Fitting a minibinder to archaeal ribosomal protein uS10

How does a small helical protein cover a surface where greasy methionines and isoleucines lie among charged arginines and glutamates? Nonpolar groups tend to shed water readily, while charges need either water or a partner. That is the problem posed by this site on the archaeal small ribosomal subunit protein uS10.

The target sequence: MKRARIKLTSTDTVKLDSVCVEIKEIAKKIGVKMVGPIPLPTKRLVVPVRRTPCGDGSNTWDKYEMRVHKRLIEIDARERVMRSIMRIRVPNEVYIEMEIR

The starting binder, 94 residues long: SELEEDLDLIRILARFLAEQMRRYGLSEARIERARELVRRQIEAQRERGLSERHRRRLMRALVQGAQDAGSAAEYRRRVEEFERAMEELERELQ

Here is the predicted structure of the unmutated complex.
Amino acid sequence: MKRARIKLTSTDTVKLDSVCVEIKEIAKKIGVKMVGPIPLPTKRLVVPVRRTPCGDGSNTWDKYEMRVHKRLIEIDARERVMRSIMRIRVPNEVYIEMEIR
Amino acid sequence: SELEEDLDLIRILARFLAEQMRRYGLSEARIERARELVRRQIEAQRERGLSERHRRRLMRALVQGAQDAGSAAEYRRRVEEFERAMEELERELQ
Repeated sequence: MKRARIKLTSTDTVKLDSVCVEIKEIAKKIGVKMVGPIPLPTKRLVVPVRRTPCGDGSNTWDKYEMRVHKRLIEIDARERVMRSIMRIRVPNEVYIEMEIR
Repeated sequence: SELEEDLDLIRILARFLAEQMRRYGLSEARIERARELVRRQIEAQRERGLSERHRRRLMRALVQGAQDAGSAAEYRRRVEEFERAMEELERELQ
């Protein structure tokens, strides 16, 4: 039996988890086995930003951290399941990647 | 085989992409171009045995275009991203 491995990525955990819940509800409604959502390691991005213009103009930087959260889901790769997942209205901040296993 | 399984998923995603493009009223010319580009990628995978990484990039692009969005404007942006990704994959076939 083919299983779909779905990786969800976002900087917004609220929107990320809401999509995961929608996928869980689809699995429940259709009656297919689902594994996850499994949180994967969060990627940290550090963005240096110049401090205020009132600084001396040298070696004055603030650092802003951006966190990229990831979730992994495995689910039966039945066409009905896949079609239902594609019908989810996914926010711009959430990315879906899919593989067959 | 893993290749044929991946190609089956690619065909399914391509069908979903075409359905979604029609739902948002994109022209049949754009839909047919998308179909042709995917067909050429499938043929290249069969004839040349392109890498698993290449297939994953193709599937990622298809998911982007097949996924529903919160608005028509957002969906159109995703189709533009899909089209750009397909152009990159097409250039790599040379």

Every structure and binding outcome here is a prediction, with no measurement behind it. Each variant is compared with the parent sequence, meaning the best design so far.

Q: What does E5W do in the binder's first helix?

A: It is predicted to impair binding severely. Glu5 rests against target Lys2, whereas the tryptophan variant cannot be placed reliably. A bulky ring may fit poorly here.

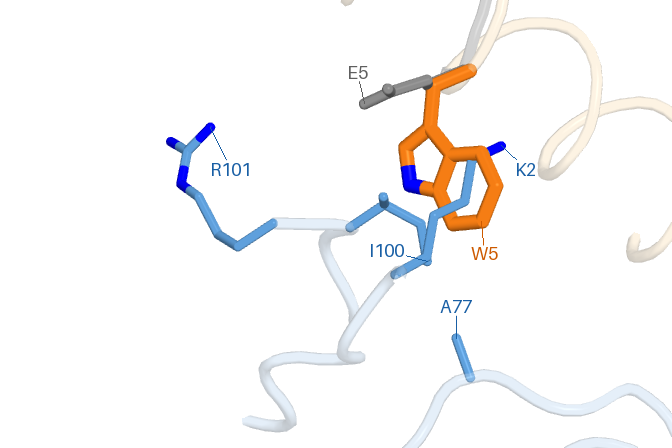
E5W overlaid on the parent's pose near target Lys2 and Ile100, with the old side chain gray, the new one orange and target residues blue. Each close-up shows one of several predicted models, with close polar atoms joined by dashes; some don't hold up in repeat predictions, and the text doesn't count them.

Q: How about E5R together with A69Y in a binder loop?

A: The pair comes out behind in the prediction. In the parent sequence, Glu5 meets target Lys2 and Ala69 grazes target Arg89 and Val90; the variant's docking is uncertain. Arginine could repel the lysine, but the tyrosine may also be responsible.

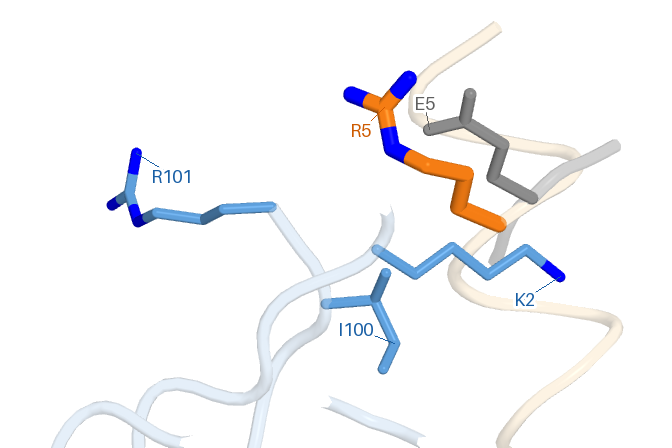
E5R beside target Lys2, Ile100 and Arg101.

Q: What happens with M59Q in the third helix?

A: Predicted binding is about the same, and the change is not kept. Both methionine and glutamine only brush target Met98, so there is probably little to lose.

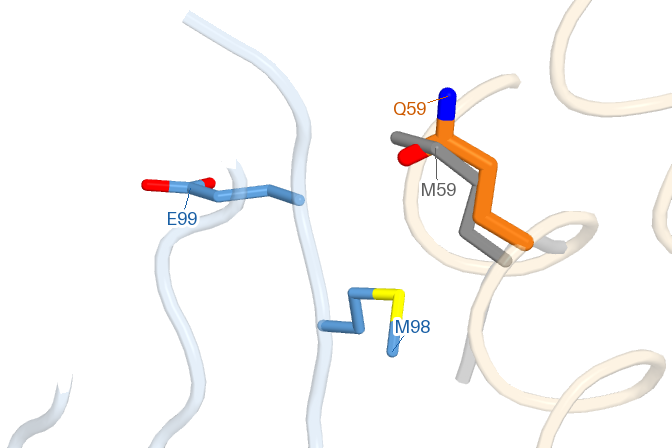
M59Q near target Met98 and Glu99.

Q: How does L9R fare in the first helix?

A: It falls far behind in the prediction. Leu9 lies against target Ile100, and with arginine no dependable complex emerges. Pushing a charge into a nonpolar contact is the likely cost.

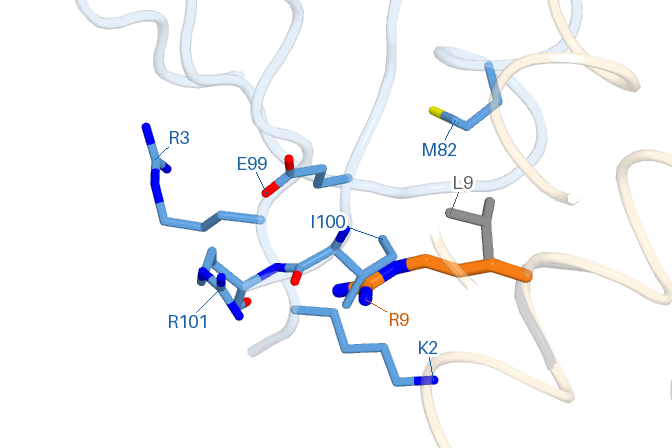
L9R overlaid on the parent's pose, with target Lys2, Met82 and Ile100.

Q: What follows from Q67Y in a loop plus R78F in the fourth helix?

A: Together they are predicted to impair binding greatly. Binder Gln67 hydrogen-bonds to the target backbone at Ile85, Met86 and Ile88, and binder Arg78 does so at Val90. The variant has no trustworthy placement. Rings probably cannot reproduce those bonds, though neither change is tested alone.

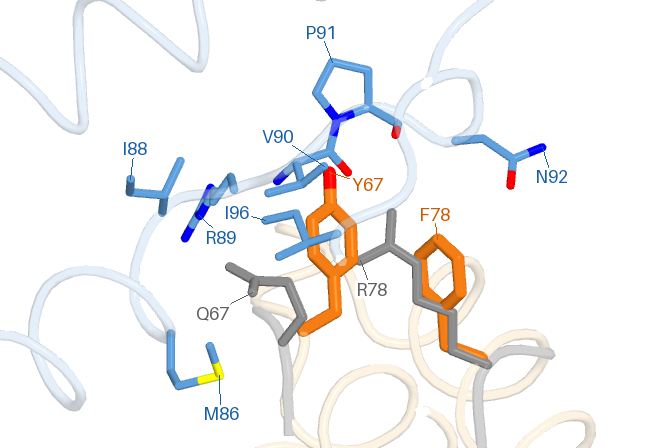
Q67Y and R78F overlaid on the parent's pose, with target Met86, Ile88 and Val90.

Q: What do E5I and F16I do in the first helix?

A: They come out ahead in the prediction, giving a new parent sequence. Ile5 keeps target Lys2 and also reaches Ile100. Ile16 retains phenylalanine's contacts with target Met82, Arg83 and Met86 but leaves Glu79. Binder Leu9 and Ile12 now meet target Met82, while contacts with target Glu99 and Val90 are lost. A smaller residue at 16 may let the helix settle closer, but the credit cannot be divided.

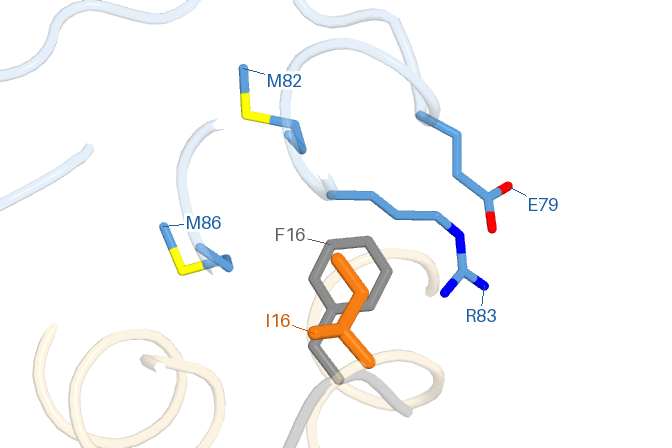
F16I among target Glu79, Met82, Arg83 and Met86.

Q: And I12K, along the same helix?

A: This variant lands far behind in the prediction. Ile12 touches target Glu79 and Met82, while lysine leaves the binding arrangement unresolved. Any attraction to the glutamate apparently fails to repay putting a charge against the methionine.

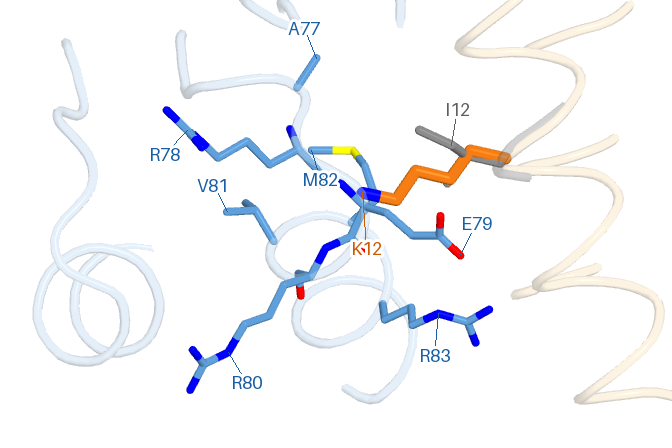
I12K overlaid on the parent's pose, near target Glu79 and Met82.

Q: What is the effect of D6F, early in that helix?

A: It is predicted to improve binding and joins the parent sequence. Asp6 hardly reaches target Ile100, but phenylalanine sits against it, and binder Met59 gains contact with target Met98. The ring plausibly extends the nonpolar cover over this target strand.

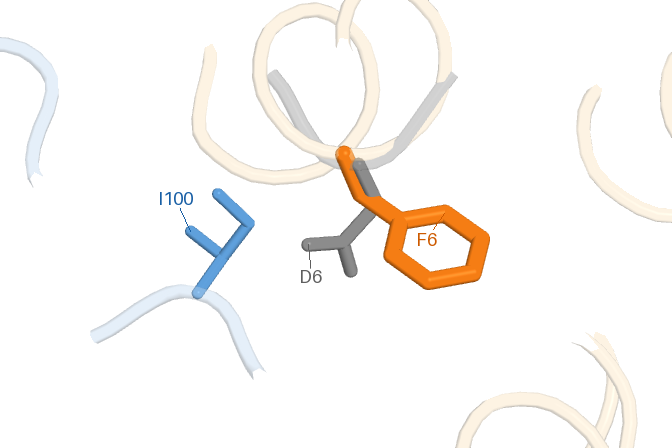
D6F next to target Ile100.

Q: What if the reversal F6D is paired with D68I in a loop?

A: The prediction is roughly level, so the parent sequence keeps Phe6 and Asp68. This time Asp6 does contact target Ile100. Ile68 preserves the backbone hydrogen bond to target Met86 and the contact with Arg87, adding target Ile88 and Arg89. That extra packing may offset losing the ring.

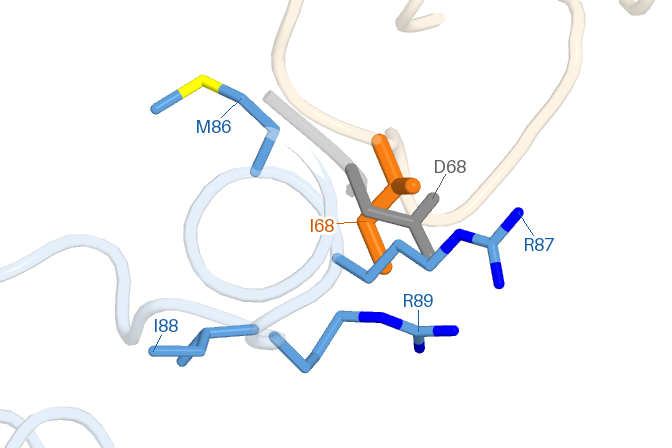
D68I alongside target Met86, Arg87, Ile88 and Arg89.

Q: Where does E19W, in the first helix, leave the design?

A: It comes out behind in the prediction. Glu19 forms a salt bridge with target Arg83, whereas tryptophan leans on target Arg87. The charge pair seems to be worth more than the new contact.

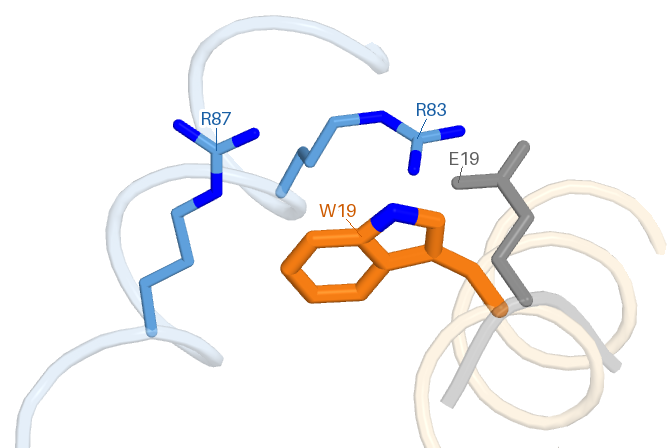
E19W with target Arg83 and Arg87.

Q: What does A66P do in the third helix?

A: It is predicted to impair binding sharply. Both residues touch target Met86, and the variant even adds hydrogen bonds to target Val90, Asn92 and Ile96, so the contacts do not explain the result. Proline lacks a backbone amide hydrogen and may strain the helix.

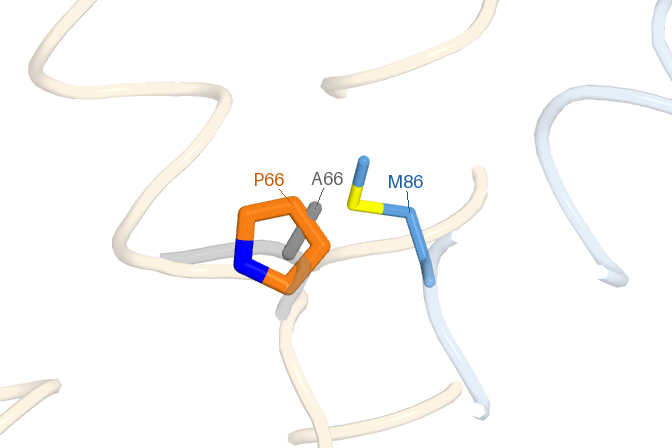
A66P beside target Met86.

Q: How do I16Y and R23K fare together in the first helix?

A: They trail far behind in the prediction, with no reliable docking. Ile16 nestles among target Met82, Arg83 and Met86, and binder Arg23 sits near the like charge of target Arg87. Lysine preserves that charge, making the larger, more polar tyrosine the likelier cause, though an unproven one.

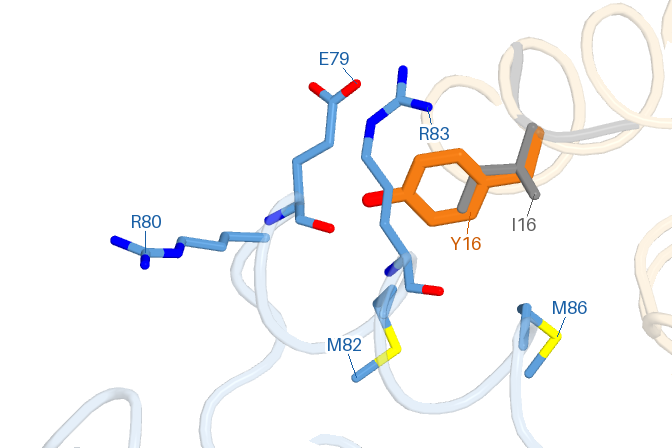
I16Y overlaid on the parent's pose, with target Met82, Arg83 and Met86.

Q: What about L13W, one turn earlier than position 16?

A: Predicted binding is heavily impaired. Leu13 contacts target Met86; tryptophan adds target Met82 and Met98, and binder Gln20 also reaches Met86. These gains do not account for the drop, but the big ring may crowd the interface.

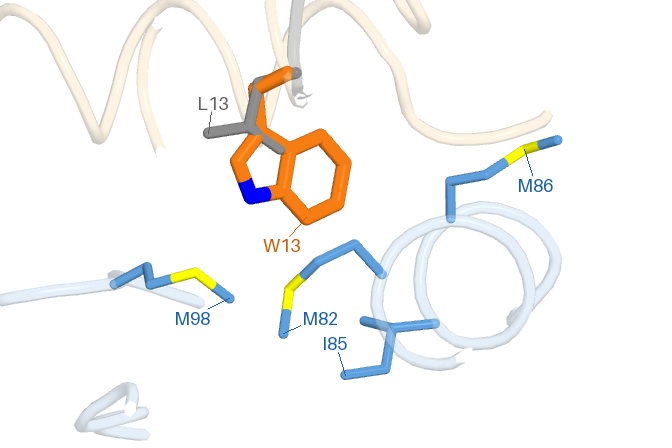
L13W among target Met82, Ile85, Met86 and Met98.

Q: What comes of combining I16W with E19Y?

A: The prediction puts this variant far behind and leaves its placement uncertain. It replaces both Ile16, against target Met82 and Met86, and the glutamate paired with target Arg83. Excess bulk, the missing charge or both could be to blame.

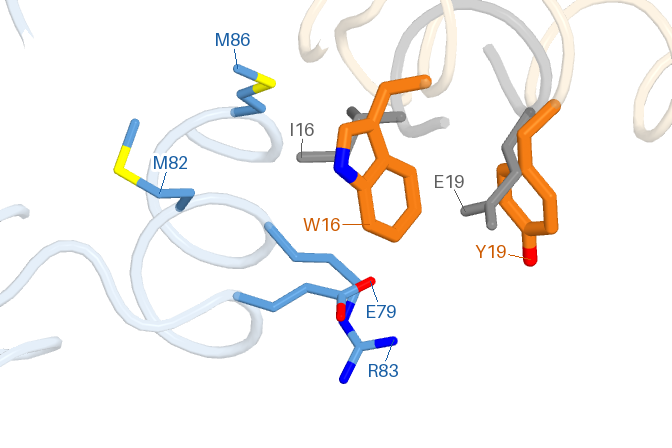
I16W and E19Y with target Glu79, Met82, Arg83 and Met86.

Q: How does the first helix respond to R15V?

A: The change is predicted to impair binding by a wide margin. Arg15 forms a salt bridge with target Glu79, despite lying near the positive target Arg83. Valine merely skims Arg83, suggesting that the bridge outweighs any repulsion.

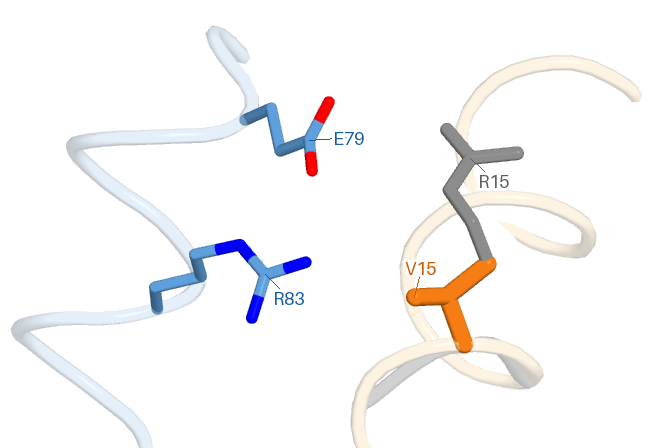
R15V near target Glu79 and Arg83.

Q: What happens with I5D, near the binder's N-terminus?

A: It comes out ahead in the prediction and is carried forward. Aspartate gives up isoleucine's contact with target Ile100 but stays against target Lys2. A negative charge probably suits that lysine, although no salt bridge between them is modelled.

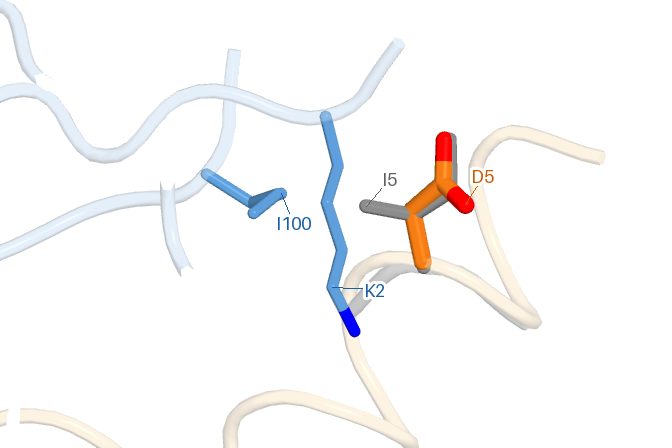
I5D beside target Lys2 and Ile100.

Q: And R15K with E74S, in the first and fourth helices?

A: Predicted binding is essentially unchanged, and the parent sequence stands. Lys15 maintains the salt bridge to target Glu79, supporting the idea that charge matters here. Position 74 scarcely meets target Asn92 either way, and a new contact between binder Asp68 and target Arg89 brings no evident gain.

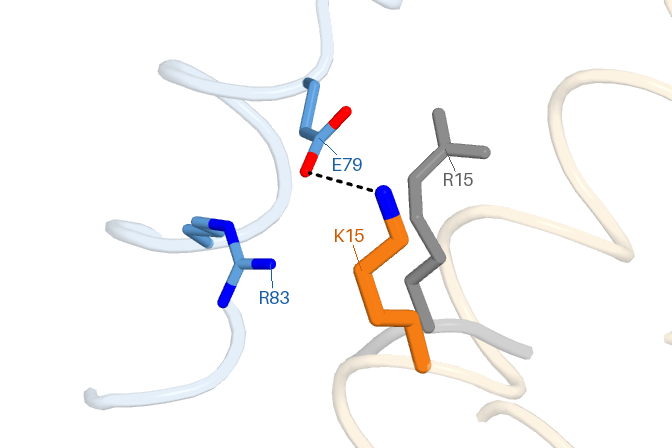
R15K near target Glu79 and Arg83.

The best design overall carries E5D, D6F and F16I, and it comes out far ahead of the start in the prediction, with a confidently modelled interface.

Its sequence: SELEDFLDLIRILARILAEQMRRYGLSEARIERARELVRRQIEAQRERGLSERHRRRLMRALVQGAQDAGSAAEYRRRVEEFERAMEELERELQ

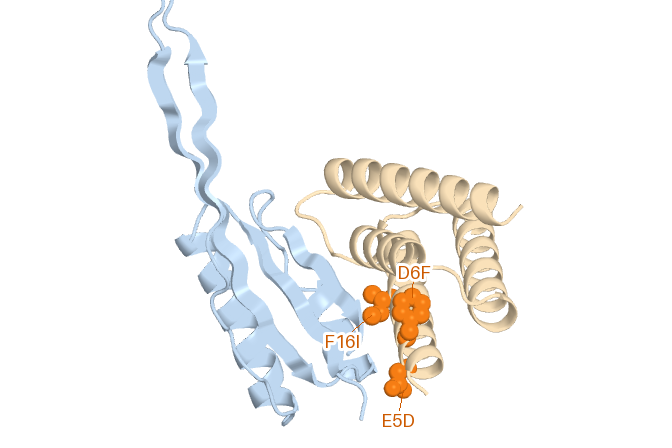
The final complex, with the target pale blue, the binder pale orange and the side chains of E5D, D6F and F16I as orange spheres.

The predictions favor a nonpolar stripe along the binder's first helix, covering target Met82, Met86, Met98 and Ile100. Medium-sized aliphatic side chains suit its center at Leu9, Ile12, Leu13 and Ile16, with room for a ring at Phe6. Binder Met59, Val63 and Ala66 contribute from the third helix, and position 68 makes a backbone bond to target Met86 as either aspartate or isoleucine.

Around that stripe, they favor complementary charges: Asp5 and Asp8 near target Lys2, arginine or lysine at 15 for target Glu79, Glu19 for target Arg83, and Arg60 for target Glu97. They argue against positive charges at binder positions 9 and 12, tryptophan at 5 or 13, proline at 66, and removing the salt bridges at 15 or 19. Tyrosine or tryptophan at 16, and rings at 67 and 78, also look unfavorable, although that evidence comes only from paired changes.